Biochemist: The target is the circadian clock protein KaiB from Flavobacterium sp.: MSPKSTHAVENINKICNSYLADNYELEIVDISHQPQLAVEYQIIGIPTLVRLAPNPIRMILGDLSDTNKVLKILDISI

The starting binder is a nanobody: QVKLQESGGGLVQPGGSLRLSCASSVPLRSSKATGWYRQAPGKQRELVAGIKRDGKTTYADSVKGRFTISRDDAKNTVFLQMNSLTTEDTAVYYCNALFYGDYFQDLYWGQGTQVTVSS

Co-folded model of the target and the binder:
Amino acid sequence: MSPKSTHAVENINKICNSYLADNYELEIVDISHQPQLAVEYQIIGIPTLVRLAPNPIRMILGDLSDTNKVLKILDISI
Amino acid sequence: QVKLQESGGGLVQPGGSLRLSCASSVPLRSSKATGWYRQAPGKQRELVAGIKRDGKTTYADSVKGRFTISRDDAKNTVFLQMNSLTTEDTAVYYCNALFYGDYFQDLYWGQGTQVTVSS
């Protein structure tokens, strides 16, 4: 797993634990093992975070290092 | 709120034709890409055809020469003309549209329309 992908997993886990309690489901996907998902979600690079709900499906490219920006993009209330 | 609504599905005999429409509640010229996908029972959703803002099109190999995607920006509608249909084309067909935001992308899906190719 690349350094950016490792940072993204760490960062999203921290965000989920800090701000969402148990009100989330998180799945880590190795896109090389499921390439059809890149087509379905039009993934343009890795790592990509995909928020499946609420509509619309929202995607963020990168390592998710700016916590406050991620919270705003995902519409997570503090 | 972007809403996409598919129409034009139905029952058709092998060799027949259908034209699917996907109406958008917002200008499709604002989208980065629009596309048609399909999902047959027990299978994964697959790309059928896509059209980018600049008009460049992409097709799955299984439909090349038989299907044509087009976009009418005045009607905010994307179309899929399907010719020479076979039973392998039976599926729920979905349209989608991809929009850019600040540091993110939003993907909207329609609800789907059933296409059944059967004698």

Where do they meet?

Structural biologist: The structures and all effects on binding come from computational prediction, not measurement. Numbering runs sequentially along each chain, with no antibody scheme. The nanobody's CDR3 lies along a target strand, with Q105 and L107 hydrogen bonding backbone to backbone with target M59 and I57. Its side chains reach target Y41, Q42, P56, R58, K69 and I73. From the framework, Y37 and Q44 meet the target's helical V39 and Q36, respectively.

Biochemist: Does the F104W mutant lose affinity for the target?

Structural biologist: Yes, a large loss is predicted. F104 in CDR3 rests against target R58 and I73, whereas tryptophan leaves the complex without a reliable placement. The larger ring may not fit there.

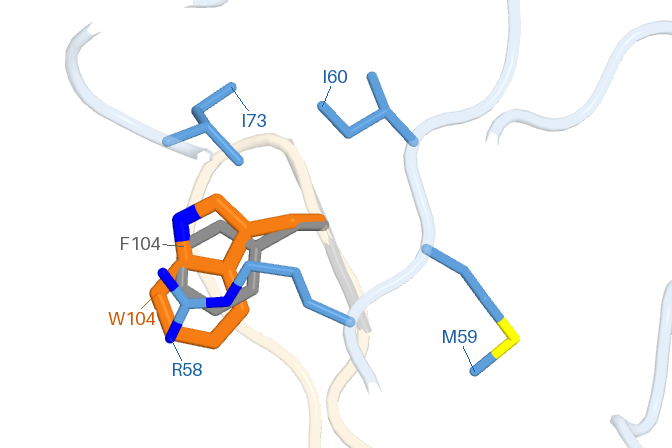
F104W near target R58, M59, I60 and I73, with the old side chain gray, the new one orange and target residues blue. Each close-up shows one of several predicted models, with close polar atoms joined by dashes; the text counts only contacts that most of the models share.

Biochemist: Which way does binding move with L107G?

Structural biologist: Sharply downward in the prediction. L107 in CDR3 contacts target Y41 while its backbone bonds to target I57. With glycine, no dependable binding arrangement emerges. Removing the side chain probably costs hydrophobic contact and loosens the paired backbone.

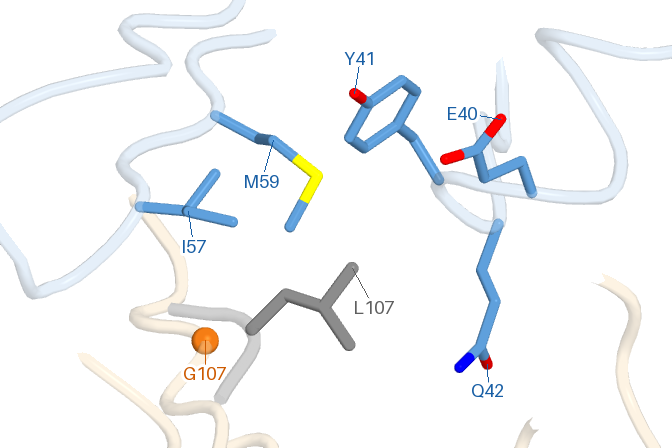
L107G near target Y41, I57 and M59.

Biochemist: Would Y108V be preferred over the best design so far?

Structural biologist: No, the starting design is predicted to bind better. The ring of Y108, at the end of CDR3, lies against target P56, which valine only grazes. Aromatic faces stack well with proline, and valine seems too short to compensate.

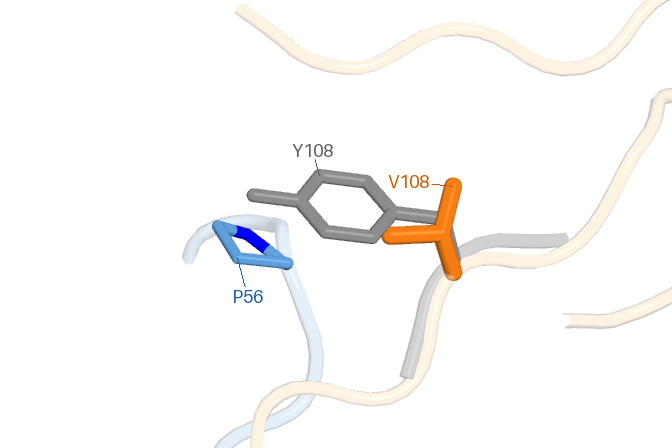
Y108V beside target P56.

Biochemist: Does F104I improve complementarity at the interface?

Structural biologist: No, predicted binding is far worse. Phenylalanine's contacts with target R58 and I73 give way to an uncertain docking position. Isoleucine is hydrophobic too, so shape may matter here.

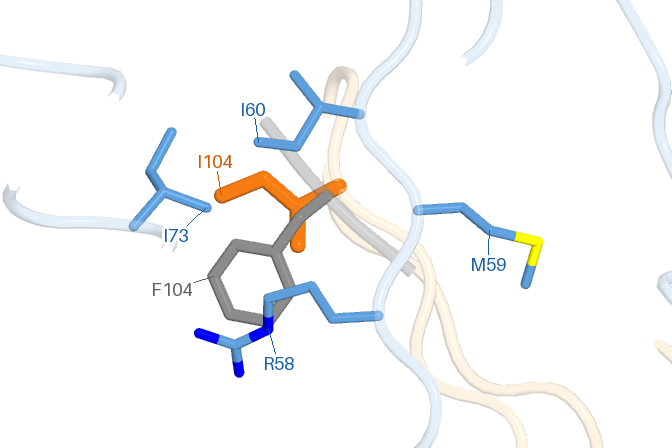
F104I near target R58 and I73.

Biochemist: What is the impact of D106L on binding strength?

Structural biologist: Computed strength falls steeply. D106 in CDR3 touches target P56 and forms a salt bridge with target R58. Leucine cannot pair with that positive charge, which may be why the mutant finds no convincing position on the target.

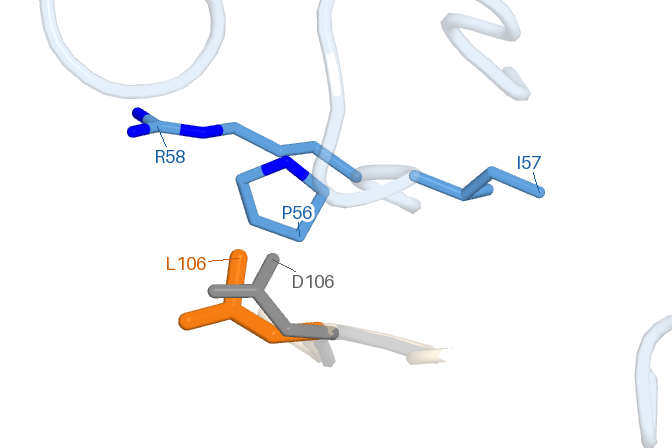
D106L near target P56, I57 and R58.

Biochemist: Does D106V give the target a stronger partner?

Structural biologist: No, a much weaker one is predicted. Valine generally suits strands, but it too removes the charge facing target R58, and the modelled complex again becomes unreliable.

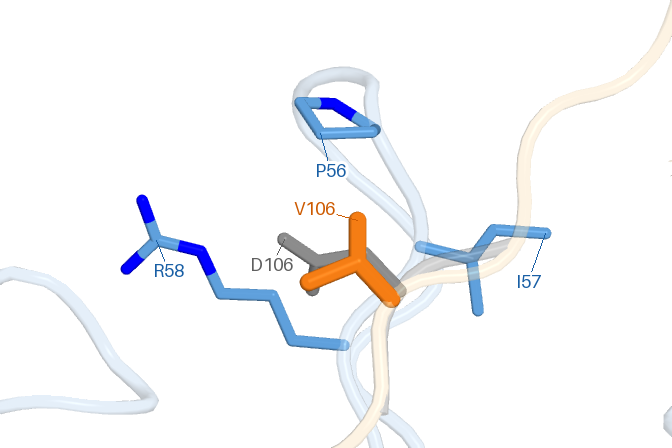
D106V near target P56, I57 and R58.

Biochemist: Does N96Q cost any affinity?

Structural biologist: No, it gains predicted affinity and is carried forward. N96, at the base of CDR3, only brushes target Q42. Glutamine lies against that residue and hydrogen bonds both to it and to the backbone of target E40. The extra methylene apparently brings the amide within reach. Framework R45 also gains a salt bridge with target E40.

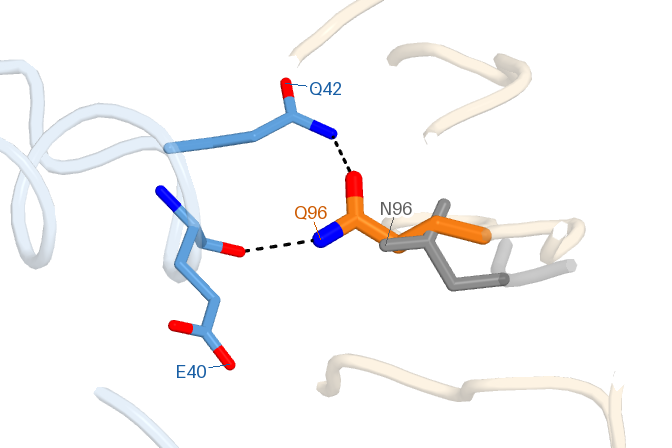
N96Q beside target E40 and Q42.

Biochemist: On that background, which way does A33S move binding?

Structural biologist: Upward: predicted binding improves, making A33S/N96Q the best design so far. A33 in CDR1 hardly reaches target Q42, while serine hydrogen bonds to it. A hydroxyl seems to suit that amide at little cost in space. The gain comes even though the nanobody's R45 loses its salt bridge.

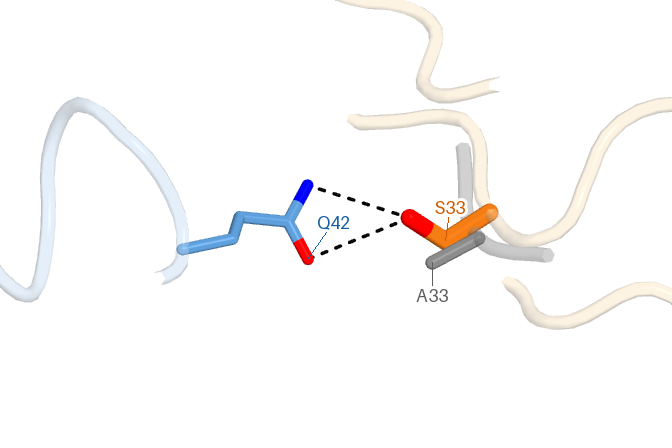
A33S beside target Q42.

Biochemist: Would adding F104V give a design preferable to that one?

Structural biologist: No, the version with phenylalanine is predicted to bind better. Valine still touches target R58 and I73, but a small branched side chain probably covers them less well than a flat ring.

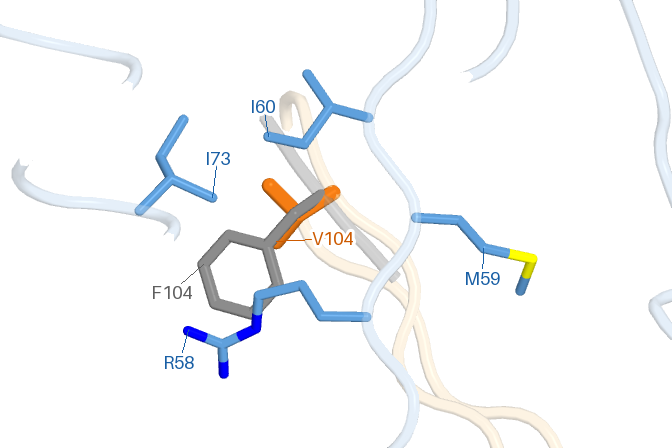
F104V near target R58 and I73.

Biochemist: Does D106E improve the fit to the target?

Structural biologist: No, modelled binding worsens. Glutamate keeps both the contact with target P56 and the salt bridge with target R58, so the contacts alone don't explain the loss. The longer, more flexible side chain may place its charge less favorably.

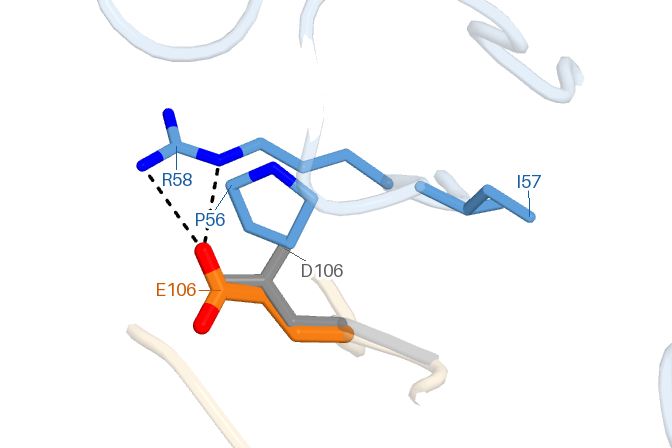
D106E near target P56, I57 and R58.

Biochemist: How does L98F affect binding strength?

Structural biologist: It decreases greatly in the prediction. L98 in CDR3 sits against target Q42. Phenylalanine keeps that contact and also reaches target M59, but the nanobody shifts on the target. The ring may be too bulky for the original arrangement.

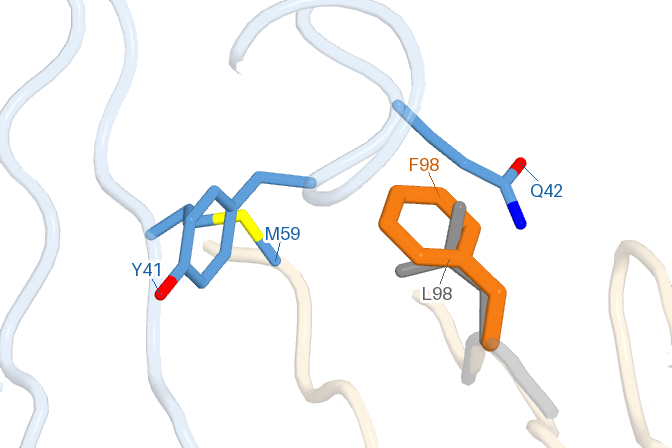
L98F near target Y41, Q42 and M59.

Biochemist: Does L107M make a stronger partner than the best design so far?

Structural biologist: No, a weaker one is expected. In this background leucine touches target Y41, I57 and M59. So does methionine, and the backbone bond to target I57 survives. The contacts don't settle the cause, though branched leucine may fill the space more snugly.

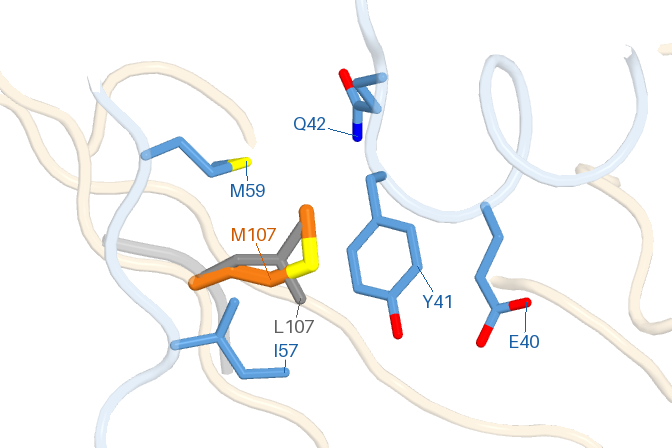
L107M near target Y41, I57 and M59.

Biochemist: Does F104I lose affinity when made on A33S/N96Q?

Structural biologist: Yes, the predicted loss is large. This time isoleucine holds the contacts with target R58 and I73. The nanobody even gains a salt bridge from R45 to target E40 and a backbone hydrogen bond from Y103 to target L61. These evidently don't make up for the ring, and the contacts leave unexplained why isoleucine fares worse than valine.

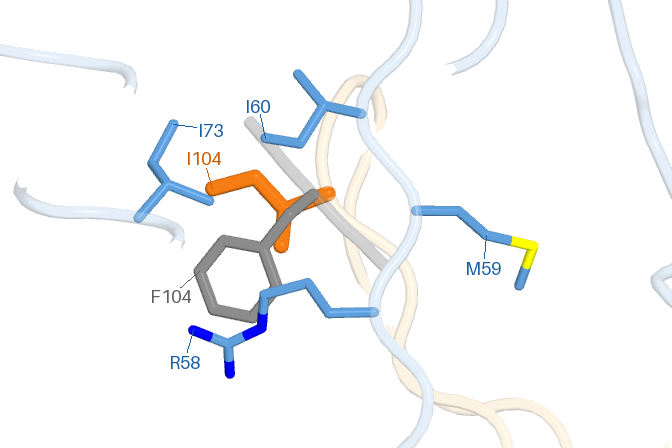
F104I in the A33S/N96Q background, near target R58 and I73.

Biochemist: In which direction does Y108F take binding?

Structural biologist: Neither: predicted binding is about the same, and tyrosine stays. Both rings lie against target P56. Together with the valine result, this suggests that the ring matters and the hydroxyl adds little.

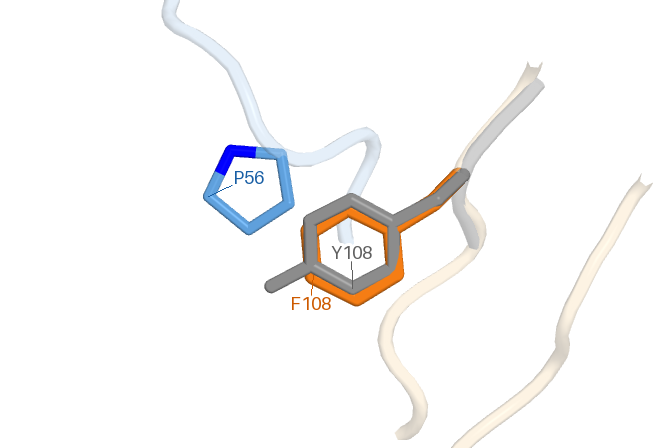
Y108F beside target P56.

Biochemist: Would F104E be preferred for engaging the target?

Structural biologist: No, the best design so far is predicted to bind far better. Glutamate still touches target R58 and I73, but forms no salt bridge with the arginine. A charge beside hydrophobic I73 is probably a poor exchange for the ring.

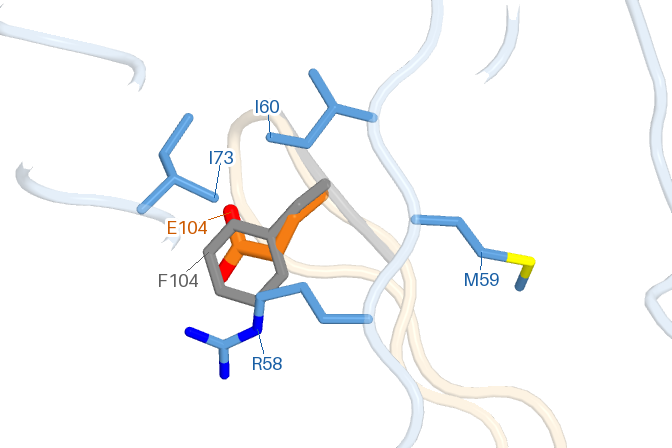
F104E near target R58 and I73.

Biochemist: Does Q105S improve complementarity?

Structural biologist: Yes, predicted binding improves, and A33S/N96Q/Q105S becomes the best design so far. Either residue at this CDR3 position bonds to target M59 through the backbone, so the direct contact doesn't explain the gain. The salt bridge between nanobody R45 and target E40 returns, but its presence hasn't consistently tracked the outcomes.

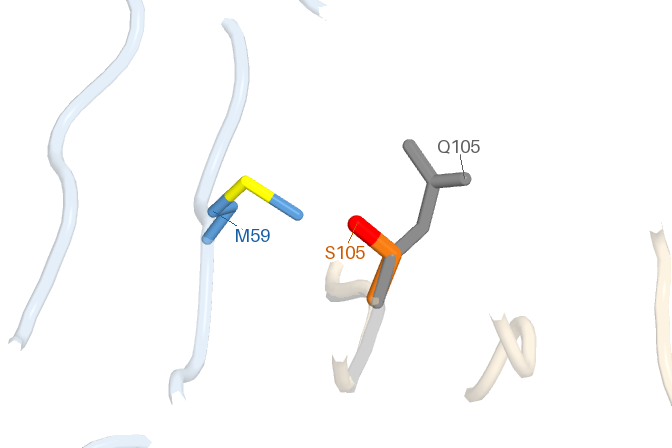
Q105S beside target M59.

Biochemist: What does K56S do to binding strength?

Structural biologist: Computed strength is essentially unaffected, and lysine stays. Neither residue at this CDR2 position makes lasting contact with the target, so there is presumably little to gain or lose.

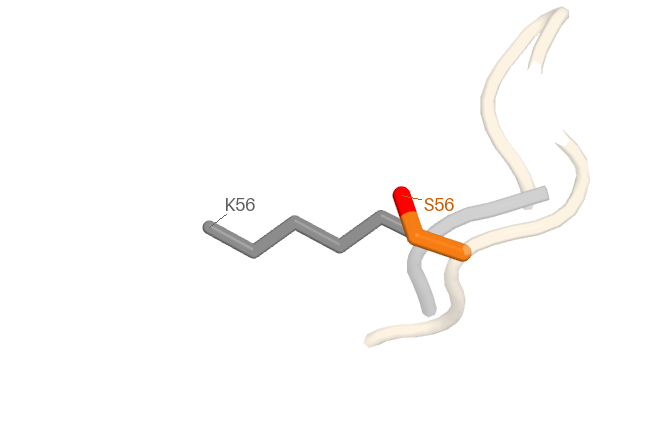
K56S, with no target residue close enough to be drawn.

Biochemist: Does S33G give the target a stronger partner?

Structural biologist: No, a weaker one in the prediction. Serine's hydrogen bond to target Q42 disappears, and glycine makes no stable contact in its place. With both alanine and glycine falling short, the hydroxyl looks like the useful feature.

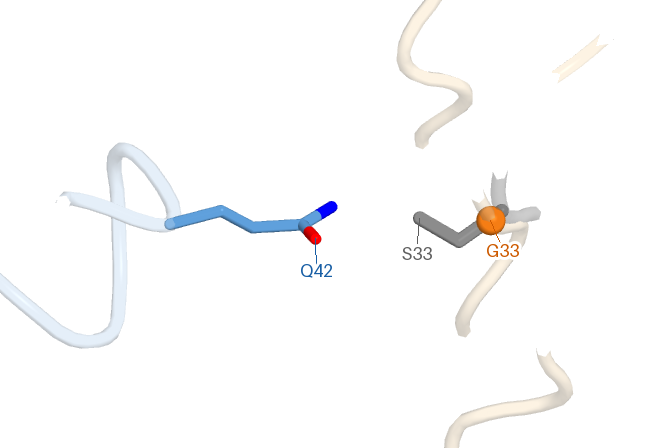
S33G beside target Q42.

Biochemist: Does Y103P lose affinity?

Structural biologist: Yes, a great deal of predicted affinity. Y103 in CDR3 leans against target K69. Proline touches both K69 and I73 on the target, and nanobody Y100 gains contact with target I44. Despite these additions, proline removes an aromatic surface and constrains the backbone, either of which could hurt.

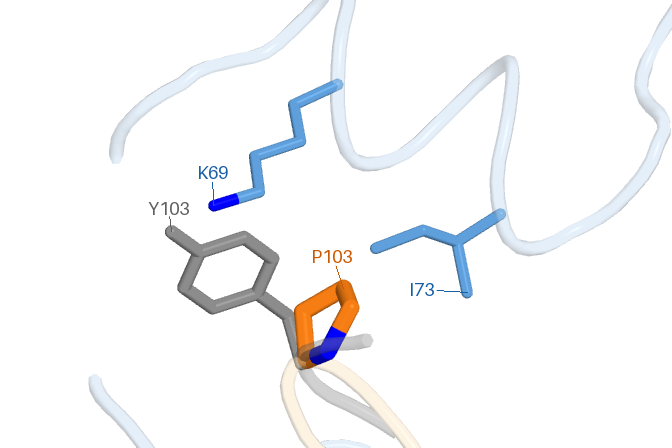
Y103P near target K69 and I73.

Biochemist: Which design is best overall?

Structural biologist: A33S/N96Q/Q105S, which has a confidently modelled interface and is predicted to bind far better than the starting nanobody. Its sequence is: QVKLQESGGGLVQPGGSLRLSCASSVPLRSSKSTGWYRQAPGKQRELVAGIKRDGKTTYADSVKGRFTISRDDAKNTVFLQMNSLTTEDTAVYYCQALFYGDYFSDLYWGQGTQVTVSS

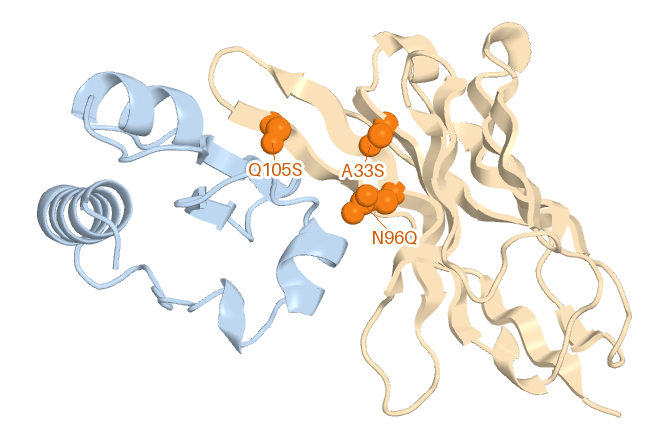
The final complex, with the target pale blue, the nanobody pale orange and the side chains that differ from the start as orange spheres.

Biochemist: So what does this target want from a binder?

Structural biologist: The predictions favor a CDR3 that pairs its backbone with target I57 and M59, with closely fitting side chains along it. That means phenylalanine at binder position 104 against target R58 and I73, aspartate at 106 for target R58, leucine at 107 against target Y41 and I57, and tyrosine or phenylalanine at 108 over target P56. Tyrosine is favored over proline at 103, and serine over glutamine at 105.

Around target Q42, they favor hydrogen bonding partners of the right reach, serine at binder position 33 and glutamine at 96, with leucine alongside at 98. Framework Y37, Q44, R45 and W109 complete the modelled interface at target Q36, V39 and E40, though their importance is untested.

They disfavor every tested replacement of the binder's F104, removing the charge or lengthening the side chain at 106, glycine at 33 or 107, methionine at 107, valine at 108 and phenylalanine at 98. Extra contacts alone are a poor guide, since several mutants gain them and are still predicted to bind much worse.